Student: How does a small protein grip a surface made largely of greasy side chains, with charged groups scattered around them? That is the problem posed by this site on a PDZ domain-containing protein from an unclassified Nitrospira.

The target sequence, possibly a single domain, is: MTRDAYRAAVSEATSYVMAALVSAFGDNTLGLVPDVKVRDAVAVLGVLDGSPAHLAGLRKGDRVLMVNGQPVTTWTSLVPLSLPAILNVEREGTQREITVTKP

The starting minibinder, 89 residues long, is: GPDLSRLRRLVFRLFEVFRELSPEDREELRREFRRRAYRILASRGVSRGAARNVVETVLIYEEDYRNIPPSELSNYSAGEALAEALARA

The predicted pose of the binder on its target:
């Protein structure tokens, strides 16, 4: 790939993609990035460095089952999320309760 | 809302560029991506915190895409992943 084609691809994609994602991800106070390949749960692909999710110990591969006692059906119920919050998380086949505090 | 077909195509194009680069060139491109993305979002009045959230989210999806085995790419793409995330919003 030539350097000009490379720069053109980056420039066009960056402008459109950034604008498109602000409404969905700009207000991600929890810092959870969903793994959308997982269709039967709200699964964690990663956490934003230094975010409340990161500090609370949420990590890639976790499945968020409940928030404050309510079943989670879509990742958008976690963006934005009022903190503090209590998450019920499945990790490696076992459930645990993770308390996420305000930073 | 955004045109999900266009989003899918542009994310795919961007991530394929990253996938084709050497590790050194990829890190250079990731730095350039950050600089451009922050500039674009700032010009649109997006706060620094919101801009960081968006930029770093895209880069997490890029890393995940890079690690998808080639045998699975025909069934799933990062562009579709991001478009799917928006559709569920």
């Amino acid at each position: 790939m030539t350097r000009d084609a490379y720069r053109a691809a980056v420039s066009e994609a960056t402008s459109y993609v950034m604008a498109a994602l602000v409404s969905a991800f700009g207000d991600n106070t929890l810092g959870l990035v969903p793994d959308v390949k997982v269709r039967d749960a709200v699964a964690v692909l990663g956490v934003l460095d230094g975010s409340p999710a990161h500090l609370a110990g949420l990590r890639k591969g976790d499945r968020v089952l409940m928030v404050n006692g309510q079943p989670v059906t879509t990742w958008t119920s976690l963006v934005p999320l009022s903190l503090p919050a209590i998450l019920n998380v499945e990790r490696e086949g076992t459930q645990r309760e993770i308390t996420v505090t305000k930073p | 809302g955004p045109d999900l077909s266009r989003l899918r195509r542009l994310v795919f194009r961007l991530f394929e560029v990253f996938r084709e680069l050497s590790p050194e060139d990829r890190e250079e491109l990731r730095r350039e991506f950050r600089r451009r993305a922050y500039r674009i979002l700032a010009s649109r009045g997006v706060s620094r915190g919101a801009a960081r959230n968006v930029v770093e989210t895209v880069l997490i999806y890029e890393e995940d895409y890079r690690n998808i085995p080639p045998s699975e790419l025909s069934n799933y793409s990062a562009g579709e992943a991001l478009a799917e995330a928006l559709a569920r919003a």

Tutor: The binder has four helices. The first two lie along a target helix bearing Y16, V17 and M18, while the third and fourth reach the target's L21, F25 and nearby strands and loops. All structures here are computed, and whether a swap helps or hurts binding is a prediction that no experiment has checked.

Student: The first step is E32Q, in helix 2. What happens?

Tutor: The calculation is indifferent, so the starting design stays. Binder E32 forms a salt bridge with target R7, whereas neutral glutamine finds no lasting partner. That charge pair seems to contribute little.

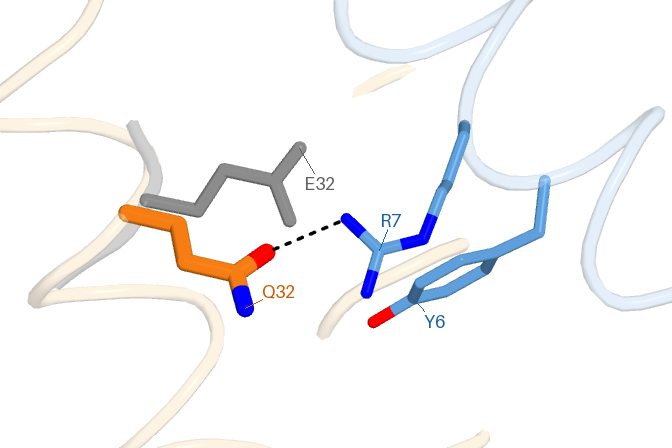
E32Q beside target Y6 and R7, with the old side chain gray, the new one orange and target residues blue. Here and below, any dashes link polar atoms that lie close in one sampled model; only those that persist from model to model count as bonds in the text.

Student: What about V54A+Y61R, both in helix 3?

Tutor: The pair is strongly disfavored by the calculation and is dropped. Binder V54 nestles among target M18, L21, V22 and F25, while binder Y61 covers target V33 and L45 and hydrogen-bonds to the P34 backbone. The variant cannot be placed reliably, so its contacts are unknown. Shrinking one hydrophobic group and replacing another with a charge plausibly spoils the fit, but their effects cannot be separated.

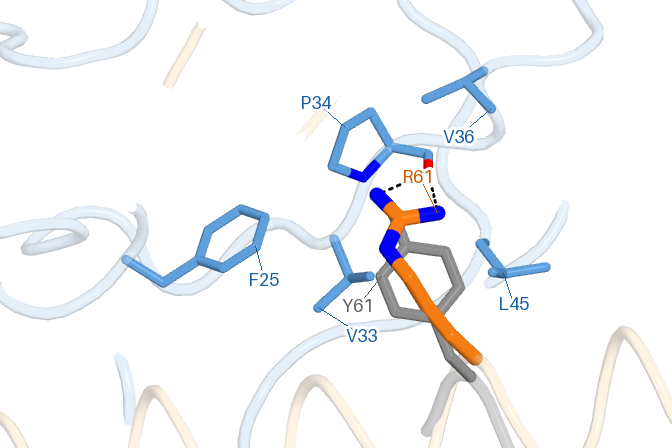
Y61R with target F25, V33, P34, V36 and L45.

Student: How does R6K, in helix 1, fare?

Tutor: It is level by the score and is not kept. Lysine rests against target Y16, as arginine does, and adds a salt bridge to target E12, which binder L10 stops touching. Either long, positive side chain appears to serve.

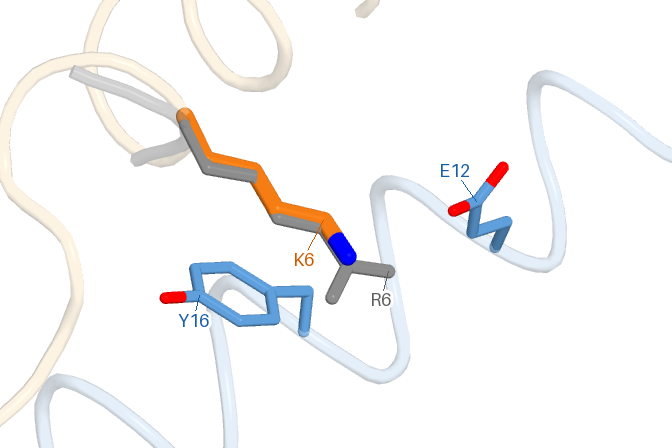
R6K near target E12 and Y16.

Student: And A50I, in helix 3?

Tutor: That swap is inferior by the score, so alanine stays. Both residues meet G26 in a target loop, but with isoleucine present, binder N53 no longer lies against that glycine. A branched side chain may be too bulky where the chains approach so closely.

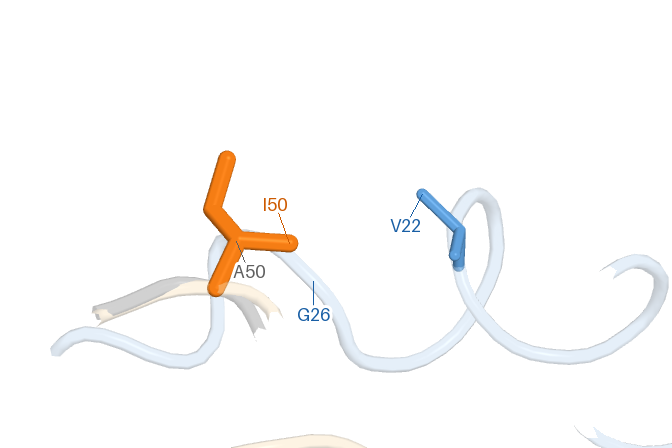
A50I alongside target V22 and G26.

Student: What does V11L do in helix 1?

Tutor: The calculation has no preference, and valine remains. Either side chain touches target V17. Elsewhere, binder L7 replaces L86 against target A20, and binder L82 and A85 reach target F25 and V36, respectively. The extra carbon seems to be accommodated without benefit.

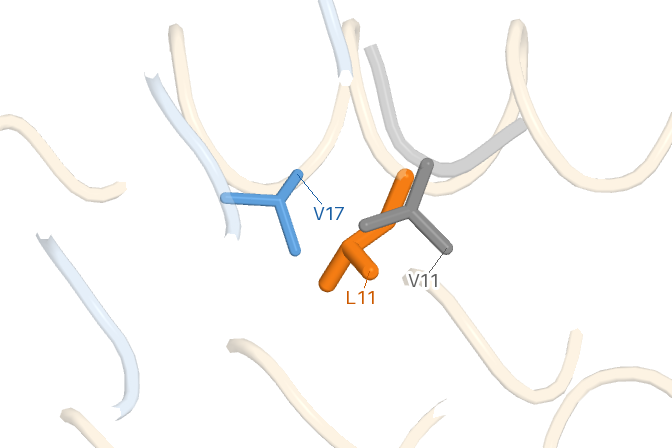
V11L next to target V17.

Student: What comes of E20K, in the loop after helix 1?

Tutor: It ties by the score and is left behind. Glutamate only grazes target M1, and lysine has no persistent contact, so the charge reversal probably lies too far out to matter.

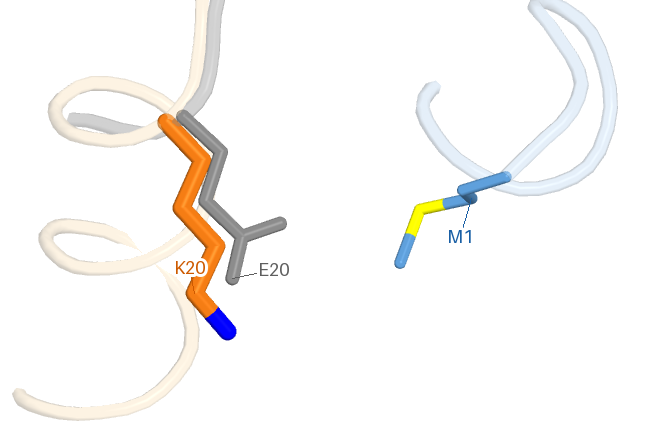
E20K and target M1.

Student: How about V58F, in helix 3?

Tutor: It is favored by the calculation and becomes the best design so far. Valine reaches only target M18, whereas phenylalanine spans V17, M18 and L21. The ring probably fills hydrophobic space along the target helix that valine leaves open. Binder P2, R6 and L7 also gain contacts with target Y16, E12 and A20, respectively, although binder V54 loses target M18 and binder N53 eases away from target G26.

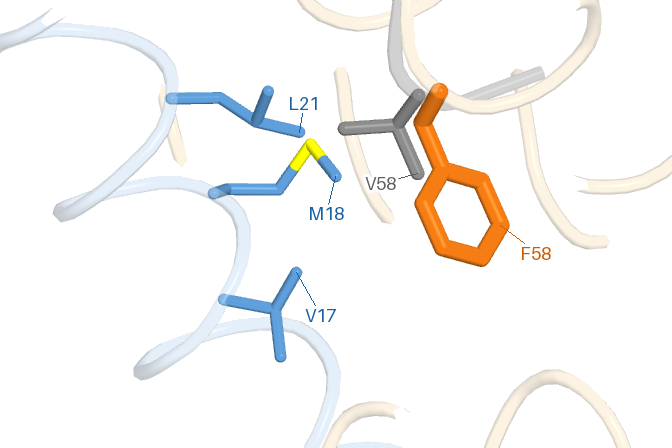
V58F among target V17, M18 and L21.

Student: With F58 in place, what does E56R in helix 3 do?

Tutor: By the score, nothing much changes, and it is not adopted. Glutamate just brushes target L48. Arginine lies along target L48 and D49 and hydrogen-bonds to the D49 backbone. Perhaps the cost of immobilizing and partly dehydrating a flexible side chain offsets those additions.

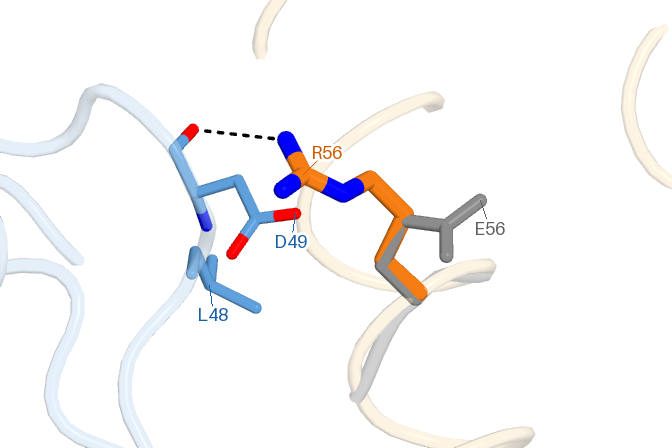
E56R near target L48 and D49.

Student: What if the swap is F58M?

Tutor: The calculation disfavors it, so phenylalanine is retained. Methionine touches the same target residues, V17, M18 and L21, while binder L14 loses target V17 and binder R13 gains target A9. Reaching the same neighbors need not mean fitting equally well: a broad, rigid ring may fill this space better than a flexible chain.

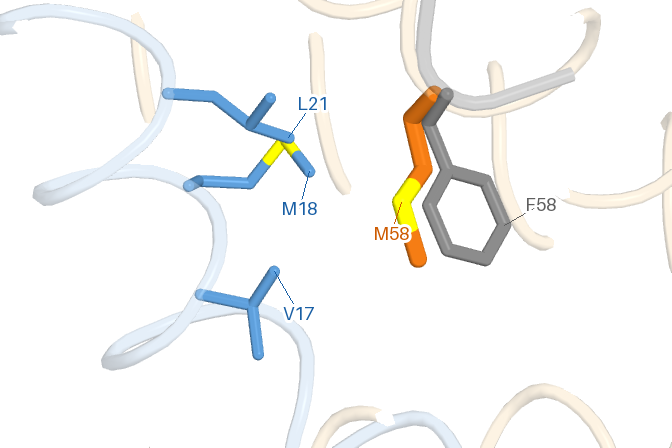
F58M with target V17, M18 and L21.

Student: How does E56R+A78L, in helices 3 and 4, turn out?

Tutor: It draws with the best design so far, and neither swap is kept. Arginine repeats its contacts with target L48 and D49. Leucine reaches target K37, which alanine does not, and binder Y76 gains a hydrogen bond to that lysine. Again, extra contacts with the target's loops bring no predicted gain in binding.

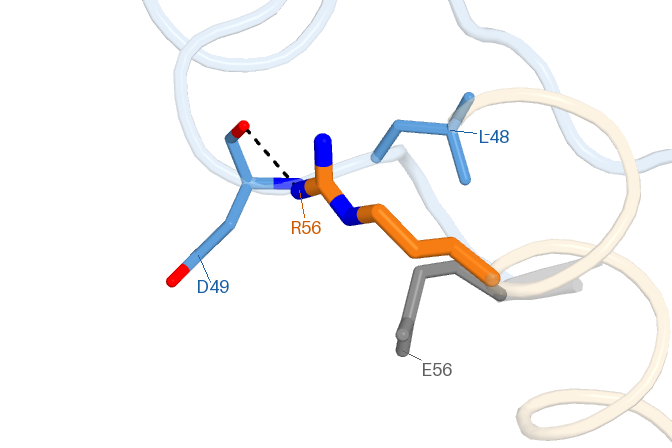
E56R, from the paired swap, beside target L48 and D49.

Student: And E16R, in helix 1?

Tutor: The calculation treats it as neutral, so glutamate stays. Neither residue engages the target consistently. A close approach between the positive charges of binder R88 and target R39 disappears, with no evident reward.

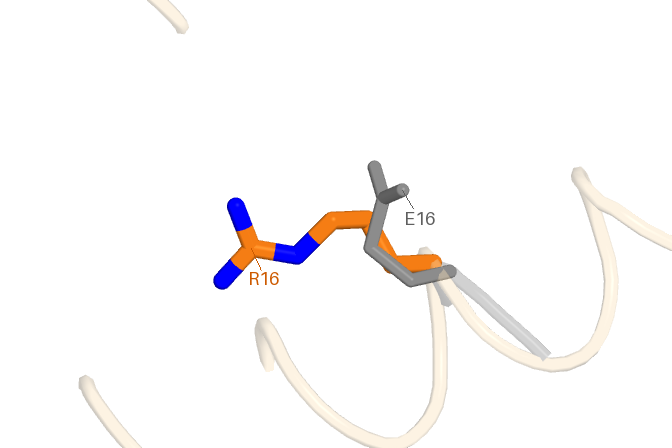
E16R, with no target residue near enough to draw.

Student: What about L14F+F58V, in helices 1 and 3?

Tutor: That design is far inferior by the score and is discarded. Binder L14 touches target V10, A13 and V17, but phenylalanine there misses V17. Valine at 58 holds only target L21, giving up V17 and M18, and binder P2 and L10 lose contacts too. Removing the ring at 58 probably hurts, and a ring at 14 does not make up for it, although the effect of L14F alone is unknown.

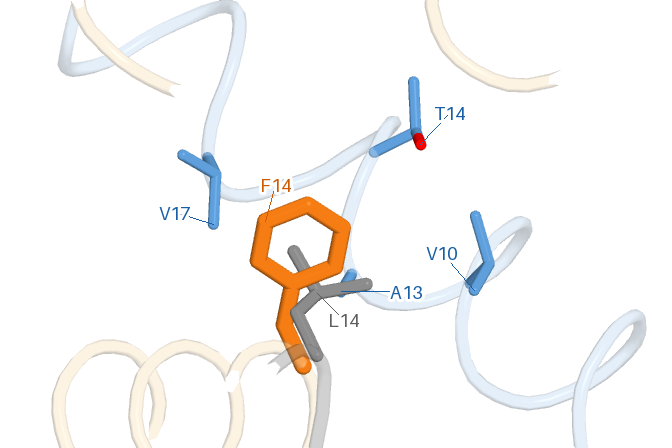
L14F facing target V10, A13, T14 and V17.

Student: What happens with L21A+N67S, in the loop after helix 1 and in helix 3?

Tutor: The pair is superior by the score, and both swaps join F58 in the best design so far. Neither position holds a stable contact with the target just before or after this step. Elsewhere, binder R13 settles against target A9 and A13. Binder R36 gains a hydrogen bond to target T14 and moves clear of the like-charged target R7, while binder F33 loses T14. The effect may be indirect; the contacts do not really explain it, and neither swap can be credited alone.

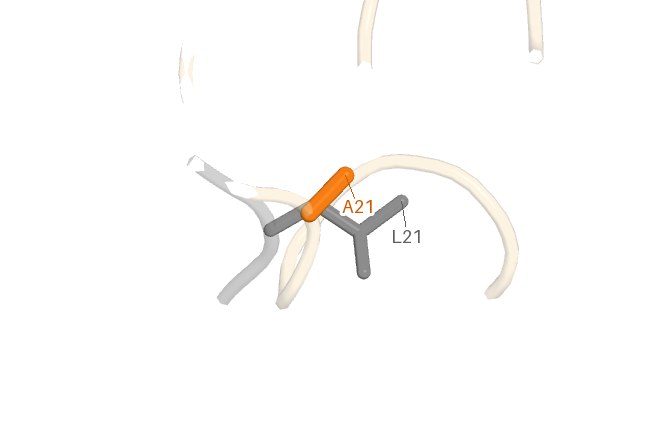
L21A, with no target residue within drawing range.

Student: From there, how does R6K+L41R, in helices 1 and 2, do?

Tutor: It is disfavored by the calculation and set aside. Lysine keeps target Y16 but lacks the salt bridge that binder R6 now makes with target E12. Binder L41 sits against target M18, which arginine hardly reaches, and binder F33 loses M18 as well. Since R6K alone is neutral in the starting design, the likelier cause is a charge disturbing the hydrophobic cluster around that methionine.

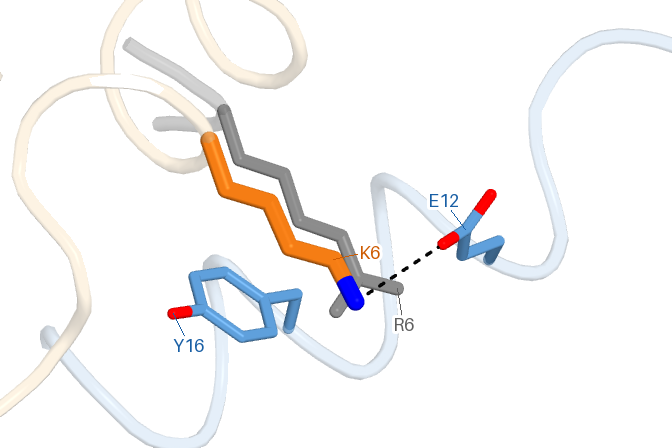
R6K, from the paired swap, with target E12 and Y16.

Student: What about R6Q+Y61F, in helices 1 and 3?

Tutor: The result is even by the score, and neither swap carries forward. Glutamine stays against target Y16 without the E12 salt bridge. Phenylalanine preserves tyrosine's contacts with target F25, V33, V36 and L45, but has no hydroxyl to bond to the P34 backbone. Both polar links look dispensable, suggesting that the ring does the main work at binder position 61.

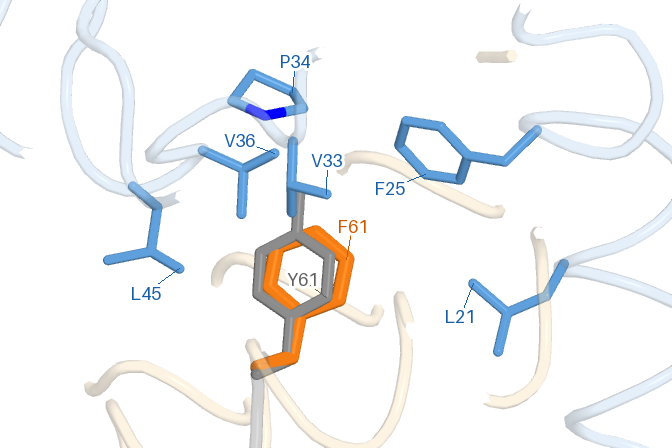
Y61F amid target L21, F25, V33, P34, V36 and L45.

Student: How does V55A+D64A, within helix 3, compare?

Tutor: By the score it is inferior, so both original residues stay. Binder V55 skims target M18, and alanine loses that touch. Alanine at 64 still meets target L45 but gives up aspartate's salt bridge to target K37, along with its proximity to the like-charged target D35. Binder L7 also loses target V17 and A20. The missing bridge, the smaller side chain at 55, or both could be responsible.

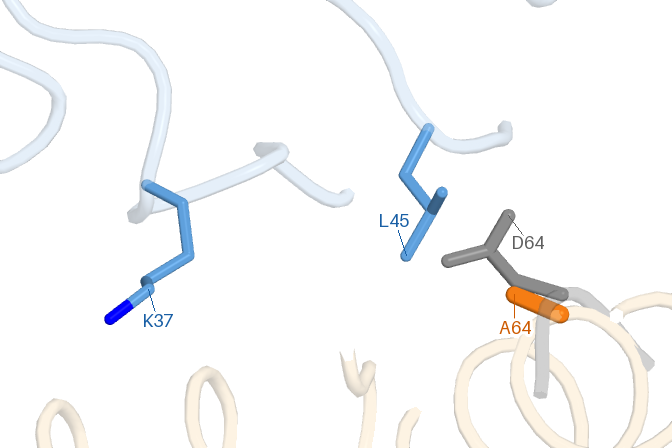
D64A beside target K37 and L45.

Student: And D3H, in the binder's opening loop?

Tutor: The calculation finds little difference, and aspartate is kept. Binder D3 makes a backbone hydrogen bond with target Y16. Histidine also hydrogen-bonds to that tyrosine and leans against it, but binder P2 loses target Y16 and A20, so gains and losses may cancel.

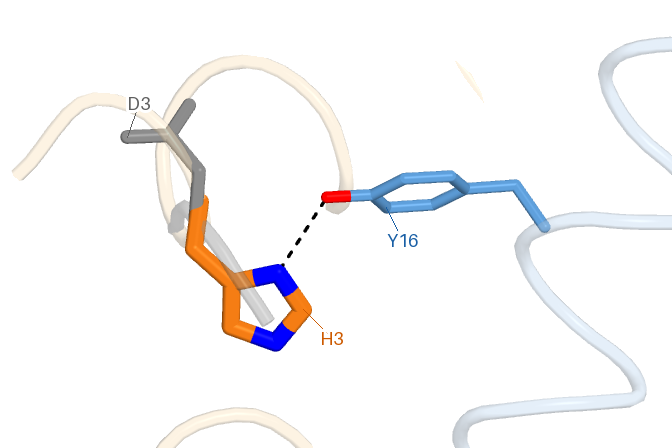
D3H next to target Y16.

Student: What does R44E+F58V, in helices 2 and 3, give?

Tutor: It is heavily disfavored by the calculation and is not kept. Binder R44 hydrogen-bonds to the side chain and backbone of target S15, whereas glutamate merely grazes target A19. Valine at 58 retains target M18 but loses V17 and L21. Both pairs containing F58V fall far behind, which fits an important role for the ring, though losing the bonds to S15 may add to the damage.

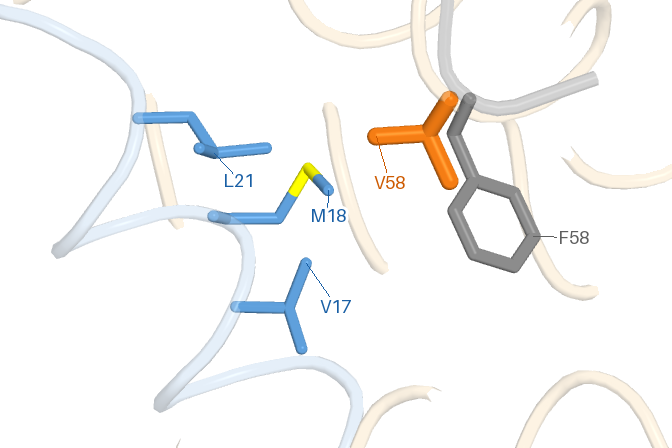
F58V with target V17, M18 and L21.

Student: Which design is best overall?

Tutor: The one carrying L21A+V58F+N67S. It is far superior to the start by the score, and its interface is predicted with confidence.

Its sequence is: GPDLSRLRRLVFRLFEVFREASPEDREELRREFRRRAYRILASRGVSRGAARNVVETFLIYEEDYRSIPPSELSNYSAGEALAEALARA

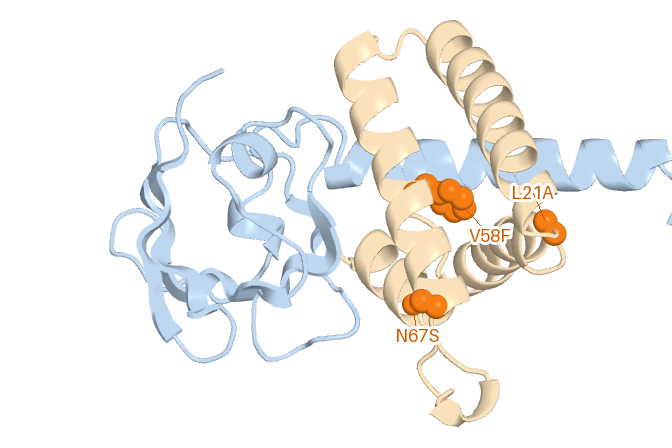
The whole final complex, with the target pale blue, the binder pale orange and the side chains changed by L21A+V58F+N67S as orange spheres.

Student: So what does this target want from a binder?

Tutor: The predictions favor close hydrophobic coverage of target V17, M18 and L21. The clearest preference is at binder position 58, where phenylalanine beats valine and methionine. Around it, the modelled interface uses nonpolar binder residues: L7, L14 and either valine or leucine at 11 against target V17, and F33, A37 and L41 against target M18. Binder V54 and an aromatic ring at 61 extend that cover to target F25 and the strands, while small alanine suits position 50.

With less certainty, because the evidence comes from paired swaps, the predictions favor binder A21 with S67, a hydrogen-bonding arginine at 44 for target S15, and aspartate at 64 for target K37. Binder positions 3, 6, 16, 20, 32 and 56 tolerate the polar alternatives tried, without gain. What the predictions discourage is losing the ring at 58, adding bulk at 50 and, more tentatively, trimming the valines at 54 and 55 or putting a charge at 41 or 61.